Target, a secreted protein from Actinomycetota: MVNSGLWVGILTALTALGASSITARATLRAAQAQVATTAKAEALREQRERRRSAYRELMSCAHAFNTVTWQIDDVDAAHGRESKERLLTRMCERIGPAIGDMNRAMHEVRLDGPAEVSDAADHVRNTARWVQRSLRALVGDQSVERRDAYDAAYRDFRAAYVTFIGLAREALEVENT

Starting binder, a 65-residue minibinder: MTKFFKRARKRARENPGGATAENIPRLEEIFEEYVEEDEPSEEELEEAEEEFEELVTIFEANSLL

Structure prediction before any mutation:
């Protein structure tokens, strides 16, 4: 008679231990899945933040570049070839460091991608170099032809920059969804 | 490059706030004045409309800095 109560107690304890082990494993798997989901969300947020920072830096460099190129208005307002040449020479002196900064910022964009934004950033830097080359040519010869080349190079830079802004916005917005 | 763009660039350099979203209403005013005063051709108007949209994009971007 003693053994009947013992066997029920043993079976009950084994059943409870089995049920507890299944529940503990299910709880652990759910917790592990939640940790993996949270880690993935955190990684995506960190990537977005790195990209945003890199894109913002390139935009800051492009703004600084524009403050130099827009000084062409002062050249237009100046009287006499020598005064125009001095202003153009000053623009050339300022534009060199601005392109250096832009080149560094473009490389940071390329590190973070995506490829479409990286290619657009590279194009912004390349068109800025053409603006610089056309500006240097204008210092030596202020002909209508060289002024038109400068204006065309700047128009190409402006279009490249607008394209970059659009693609950068899209890249950041897609990651939000 | 149109006379609209040249006016917009000059105004942005002269104004407080500069080339930011704060001055987009000013760009709209300059565009309307350009159309009224300079009577641009169809081609010039199309170019100026493109330049206007580009400047709005740039001004909005600068406000993020």
């Amino acid at each position: 008679m003693v053994n009947s109560g013992l066997w029920v107690g043993i079976l009950t304890a084994l059943t409870a231990l089995g049920a507890s082990s299944i529940t503990a494993r299910a709880t652990l798997r759910a917790a592990q899945a939640q940790v993996a989901t949270t880690a993935k969300a955190e990684a995506l947020r960190e990537q977005r933040e790195r990209r945003r920072s890199a894109y913002r830096e390139l935009m800051s460099c492009a703004h600084a570049f524009n403050t130099v190129t827009w000084q062409i208005d002062d050249v237009d307002a100046a009287h006499g070839r020598e005064s125009k040449e001095r202003l153009l020479t000053r623009m050339c002196e300022r534009i060199g460091p601005a392109i250096g900064d832009m080149n560094r910022a473009m490389h940071e964009v390329r590190l973070d991608g995506p490829a479409e934004v990286s290619d657009a950033a590279d194009h912004v830097r390349n068109t800025a170099r053409w603006v610089q080359r056309s500006l240097r040519a204008l210092v030596g010869d202020q002909s209508v032809e060289r002024r038109d080349a400068y204006d065309a190079a700047y128009r190409d830079f402006r279009a490249a920059y607008v394209t970059f802004i659009g693609l950068a916005r899209e890249a950041l917005e897609v990651e939000n969804t | 490059m149109t006379k609209f763009f040249k006016r917009a660039r000059k105004r942005a350099r002269e104004n407080p706030g500069g080339a930011t979203a704060e001055n987009i209403p000013r760009l709209e005013e300059i565009f309307e004045e350009y159309v009224e005063e300079d009577e641009p051709s169809e081609e010039e108007l199309e170019e100026a409309e493109e330049e206007f949209e580009e400047l709005v994009t740039i001004f909005e971007a600068n406000s993020l800095l």

The site is a helical surface of the target. It combines hydrophobic and aromatic residues (M59, W70, Y154, Y161, V162, I165) with H63, the acidic D73 and D74, and several arginines, including R56, R155 and R158. The binder meets it mainly through helices 1 and 3 and its C-terminal tail. All structures and outcomes here are computed, so each verdict reflects a prediction of the interface and not a laboratory measurement.

Each round is compared with the parent sequence, the best design up to that point. Substitutions are always in the binder.

## Round 1: L64A

L64A, at the end of helix 3, ranks far worse. The backbone of L64 hydrogen-bonds to target R56, whereas A64 makes no consistent contact and the binder shifts position. Alanine has the same backbone groups, so the leucine side chain probably helps hold this end of the helix in place.

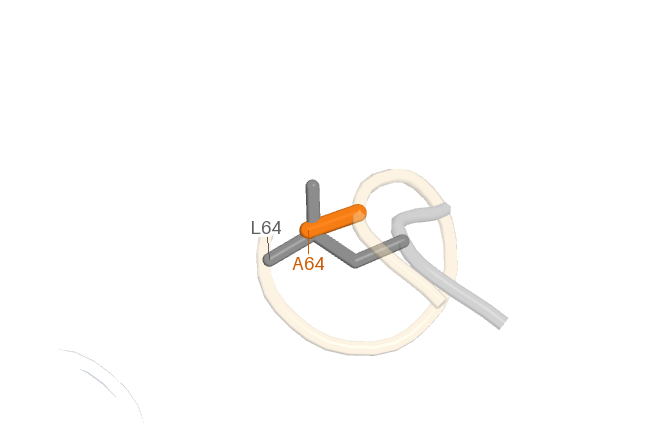
L64A, with the old binder laid onto the new pose and no target residue near enough to draw; close-ups show old side chains in gray, new ones in orange and target residues in blue. These views use one predicted model apiece and draw its polar contacts as dashes; a bond that most other predictions lack is treated as absent in the text.

## Round 2: K10V and E54R

Combining K10V in helix 1 with E54R in helix 3 gives a far poorer predicted binder, with no reliable pose. K10 only grazes target D73, but E54 lies against target R158 and V162 and forms a salt bridge with R158. Placing one arginine opposite another is a plausible cause, although neither substitution is tested alone.

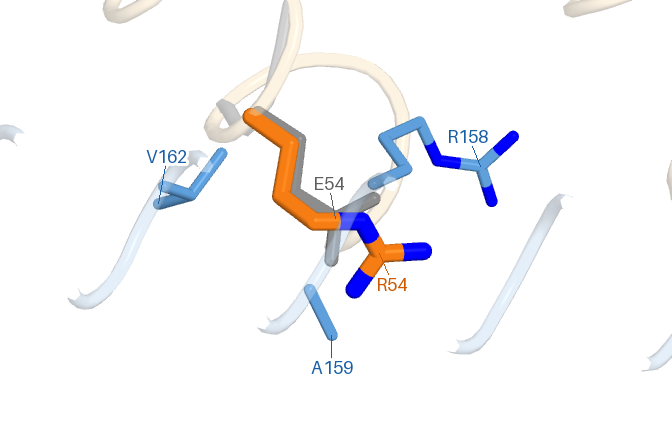
E54R laid onto the parent's pose, beside target R158, A159 and V162.

## Round 3: R9V and A12G

R9V and A12G, both in helix 1, leave the ranking about the same. V9 keeps the contact that R9 makes with target W70, but gives up the salt bridge to D73 and the like-charge approach to R147. G12 loses a marginal contact with W70. Elsewhere, binder K6 pairs with target D76 while nearing R147, binder R13 gains contact with Q71, and the L65 backbone releases target R56. These changes may offset one another, and the parent sequence stays.

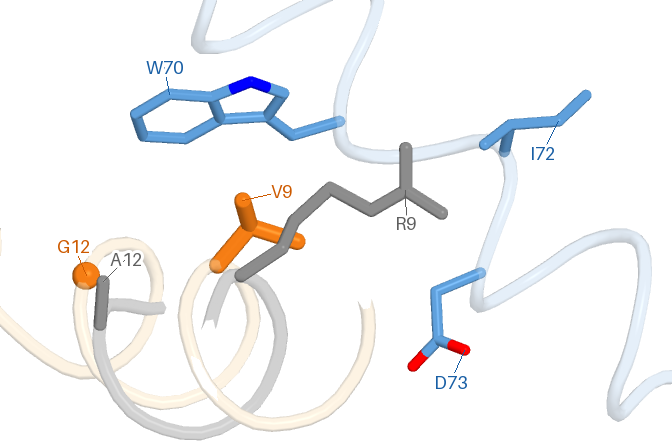
R9V and A12G with target W70, I72 and D73.

## Round 4: L65S

With L65S at the C-terminus, the modelled interaction gets much weaker. L65 rests on target M59, S60 and H63, and its backbone hydrogen-bonds to R56. The serine variant cannot be placed with confidence, which suggests that a small polar side chain is a poor cover for this patch.

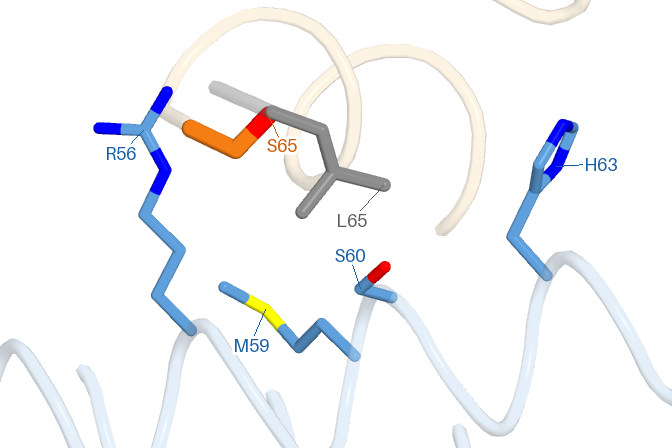
L65S laid onto the parent's pose, near target R56, M59, S60 and H63.

## Round 5: F59L and A61W

F59L with A61W, both in helix 3, is a large predicted loss, and no dependable pose emerges. Binder F59 only brushes target W70, while A61 sits against target I165. Tryptophan may be too bulky for that space, but the loss could also come from replacing F59.

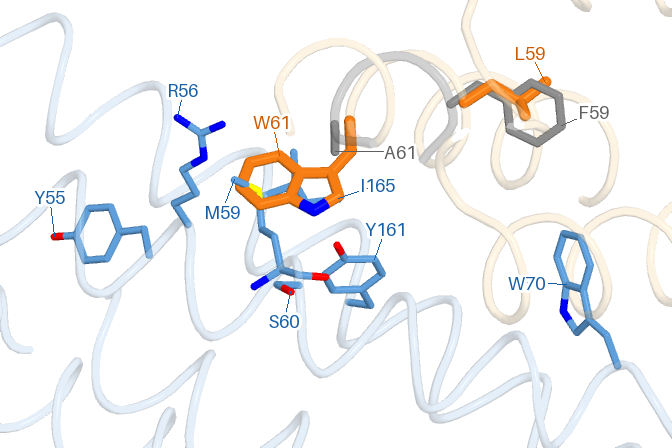
A61W and F59L laid onto the parent's pose, with target residues including M59, W70, Y161 and I165.

## Round 6: E51F and E54N

The helix 3 pair E51F and E54N ranks far worse, leaving the binder's position uncertain. In the parent sequence, both glutamates form salt bridges with target R158. Phenylalanine cannot supply that pairing, and asparagine is neutral and shorter than glutamate. Their separate effects cannot be read from this round.

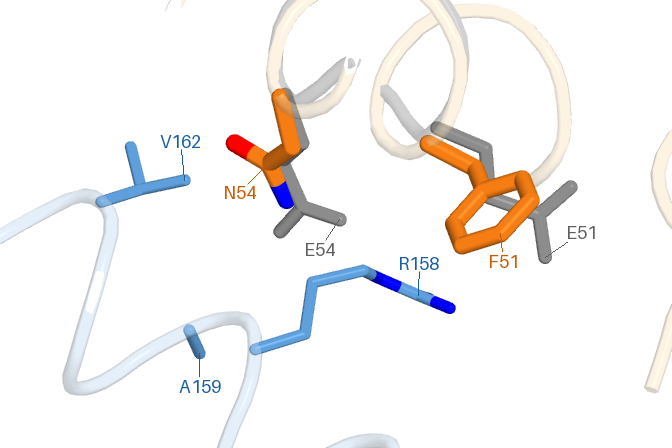
E54N and E51F laid onto the parent's pose, with target R158, A159 and V162.

## Round 7: E51I

E51I alone also makes a much poorer predicted binder, without a reliable pose. It replaces a salt-bridge partner of target R158 with a branched hydrocarbon. The likely cost is reduced polar support for that arginine, and isoleucine may also suit the helix less well.

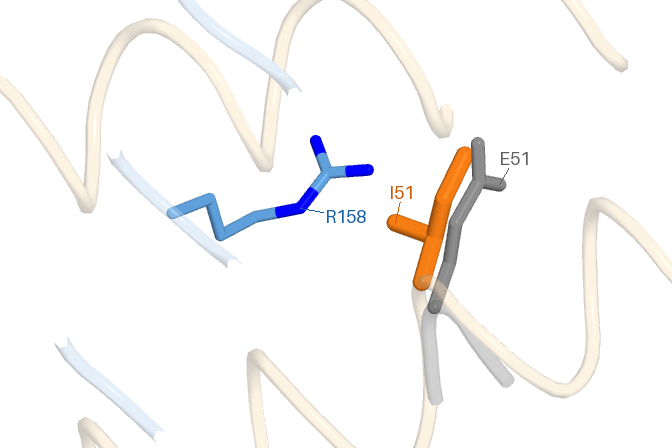
E51I laid onto the parent's pose, beside target R158.

## Round 8: E54M

E54M produces a large predicted loss, and the pose is again unresolved. Methionine is long enough in principle to lie against target R158 and V162 as E54 does, but it lacks oxygen atoms to engage the arginine. Nonpolar contact alone appears insufficient here. The parent sequence is still the starting design.

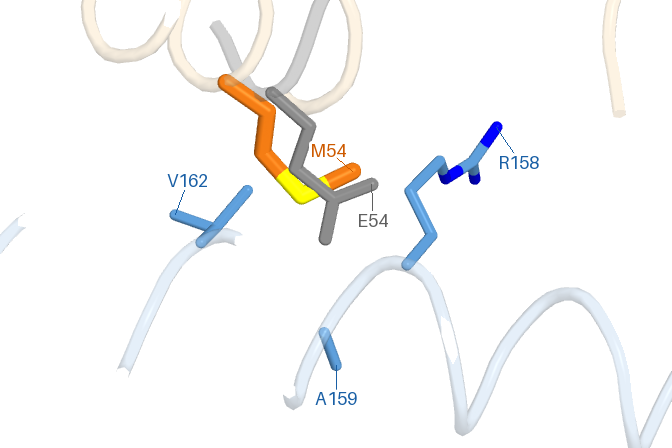
E54M with target R158, A159 and V162.

## Round 9: T57I

With T57I in helix 3, the modelled interaction gets stronger. Both threonine and isoleucine contact target V162 and I165. Isoleucine keeps the branched shape while replacing a hydroxyl with more hydrocarbon, which probably suits these nonpolar neighbours better. T57I enters the parent sequence.

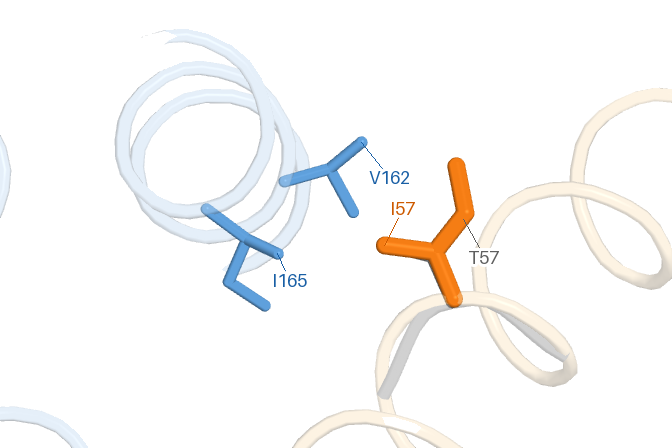
T57I with target V162 and I165.

## Round 10: K3E

K3E, early in helix 1, makes no appreciable difference to the ranking. Neither side chain has a lasting contact with the target, consistent with tolerance of a charge reversal. Binder E54 and I58 lose their packing against target R158 at no evident cost. The substitution is not kept.

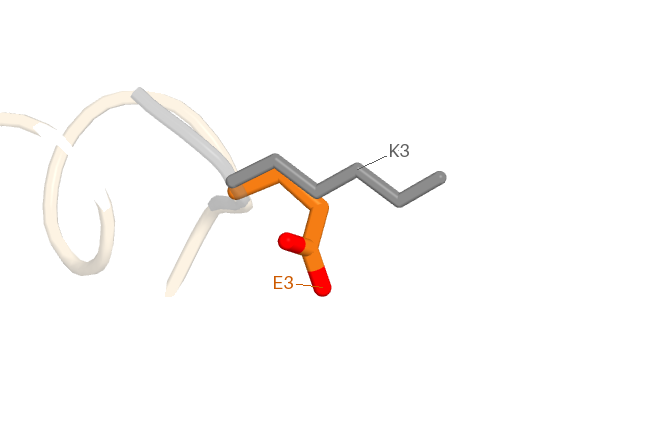
K3E, with no target residue near enough to draw.

## Round 11: E54Q

The E54Q variant is a better predicted binder. Q54 still lies against target R158 and V162, and a hydrogen bond to R158 replaces the salt bridge. Glutamine retains glutamate's length and an oxygen that accepts hydrogen bonds, a combination missing from methionine, arginine and asparagine. Reach and hydrogen bonding thus seem to matter more than charge, although those variants lacked T57I and the contacts do not explain why glutamine surpasses glutamate. The parent sequence now carries T57I and E54Q.

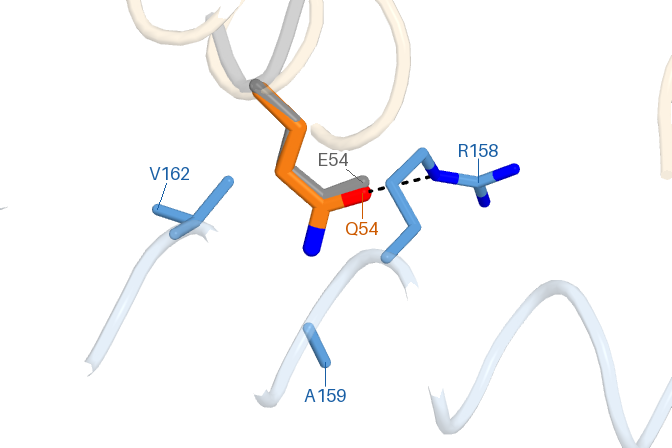
E54Q with target R158, A159 and V162.

## Round 12: R13Q and F59W

R13Q in helix 1, together with F59W in helix 3, ranks worse. R13 rests on target W70 and forms salt bridges with D73 and D74. Q13 keeps the W70 contact but offers the acidic pair only a hydrogen bond to D73. W59, like F59, scarcely reaches W70, and binder L55 loses its contact with that ring. Either the lost charge or the added bulk could be responsible.

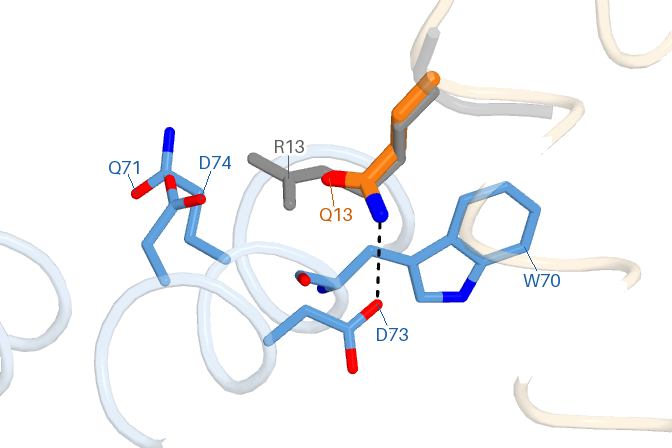
R13Q with target W70, Q71, D73 and D74.

## Round 13: F59D and A61M

The modelled interaction becomes much weaker with F59D and A61M in helix 3. M61 extends beyond target I165 to reach M59, A168 and R169, while D59 loses the slight contact with W70. Binder T20 gains contact with target H63 and binder E51 pairs with R158, but binder R13 loses its salt bridge to D73, among other shifts. The wider reach of M61 does not rescue the pair. A charge in place of F59 may disturb the binder's own packing, though this is not isolated.

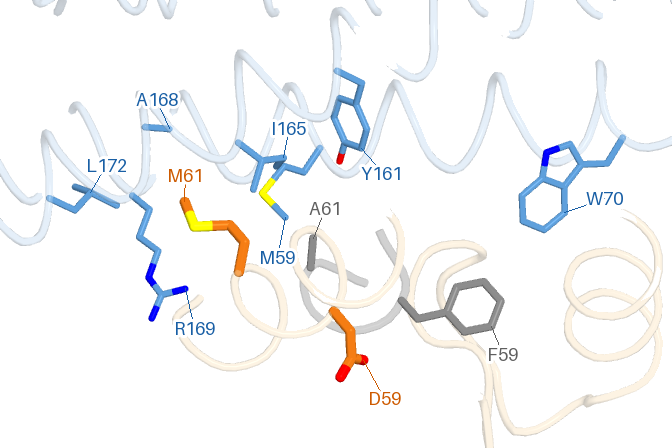
A61M and F59D with target residues including M59, W70, I165, A168 and R169.

## Round 14: A21E

A21E, in the loop after helix 1, ranks level with the parent sequence and is not retained. Neither residue engages the target steadily. The salt bridge from binder E51 to target R158, absent in the current parent, appears here without a predicted gain.

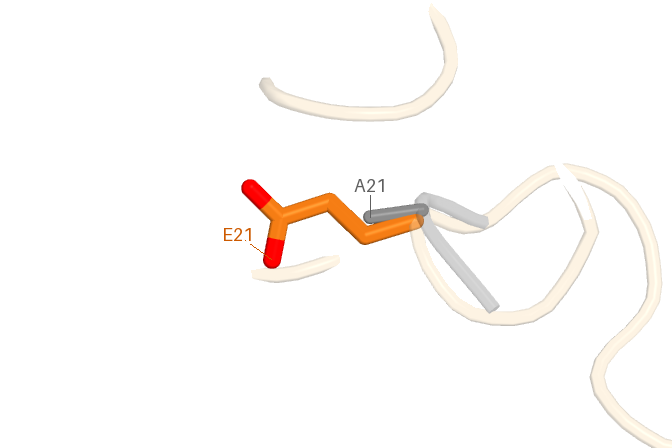
A21E, with no target residue close enough to show.

## Round 15: R9K

R9K in helix 1 leaves the modelled interaction essentially unchanged. K9 preserves the W70 contact and the D73 salt bridge, and avoids the close approach to target R147. Binder M1 gains contact with target Y154, while the links from binder R13 to D73 and from the L64 backbone to R56 disappear. As in round 3, arginine seems replaceable here, but the parent sequence keeps it.

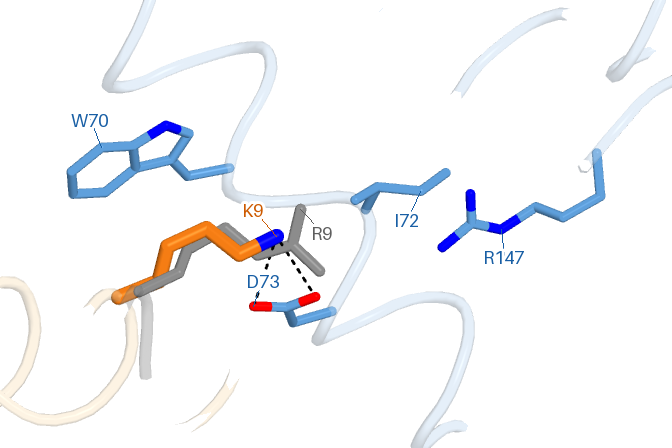
R9K with target W70, I72, D73 and R147.

## Round 16: L65V

The terminal substitution L65V gives neither a clear predicted gain nor a loss. V65 keeps the contacts with target M59 and S60 and trades H63 for R56. Set against the serine result, this suggests that nonpolar character matters more than exact size. L65 is retained.

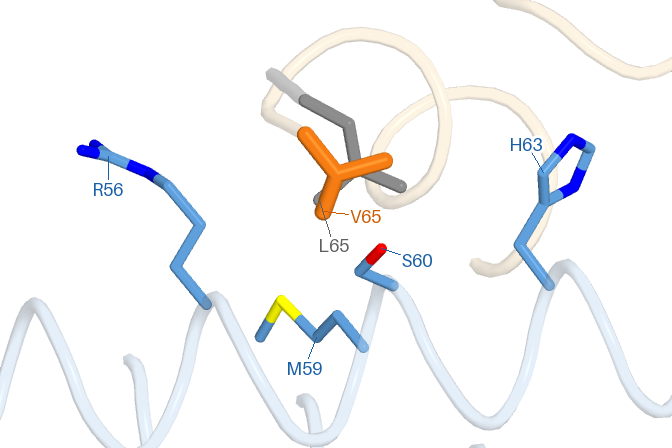
L65V with target R56, M59, S60 and H63.

## Round 17: R26E and E29K

R26E and E29K, both in helix 2, together yield a predicted gain. Neither position contacts the target consistently, before or after. A salt bridge appears between binder E50 and target R155, so the effect may be indirect, but the contacts do not show how it arises or which substitution is responsible. Both are carried forward.

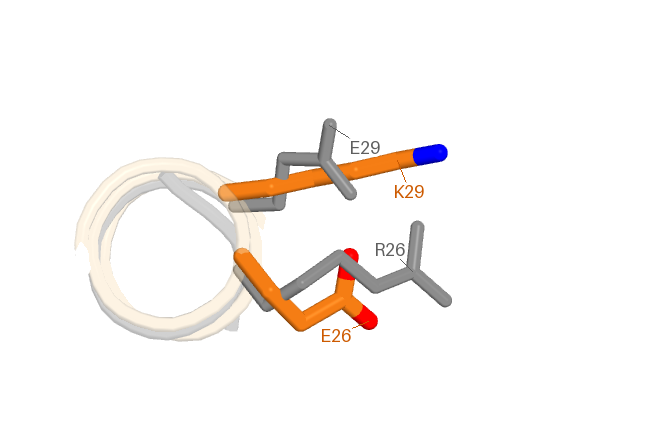
R26E and E29K, with no target residue near enough to draw.

## The resulting design

The best design carries R26E, E29K, E54Q and T57I. It ranks far better than the starting binder, and its interface is predicted with confidence.

Final sequence: MTKFFKRARKRARENPGGATAENIPELEKIFEEYVEEDEPSEEELEEAEEEFEQLVIIFEANSLL

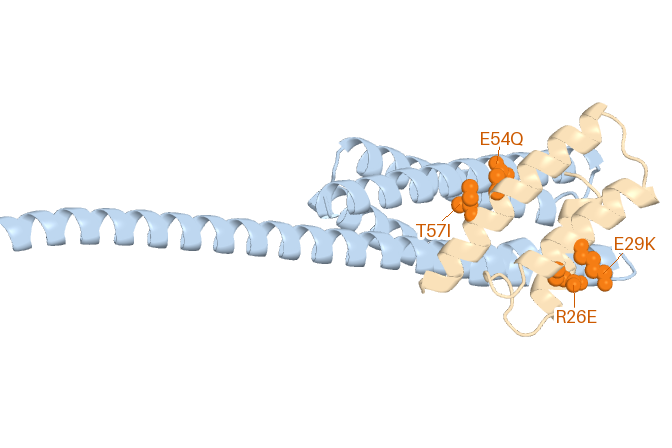
The whole final complex, with the target in pale blue, the binder in pale orange and side chains that differ from the start as orange spheres.

## What the predictions favor

On helix 3, the predictions favor hydrophobic side chains against target Y161, V162 and I165, supplied by binder I57, I58 and A61. Target R158 is best met by glutamine at binder position 54, long enough to pack and able to hydrogen-bond, while binder E50 pairs with target R155. At the C-terminus, binder N62 hydrogen-bonds to target H63, and L64 and L65 cover target M59, with valine also tolerated at 65.

On the other side of the site, binder F5 lies against target Y154 and R158, and binder R9, R13, A19 and L55 surround target W70. Position 9 tolerates change, while a positive charge at 13 appears useful opposite target D73 and D74.

The predictions disfavor hydrophobic replacements at binder positions 51 and 54, alanine at 64 and serine at 65. Arginine at 54, larger residues at 61 and replacements of F59 also warrant caution, although each fares poorly only in combination with another substitution.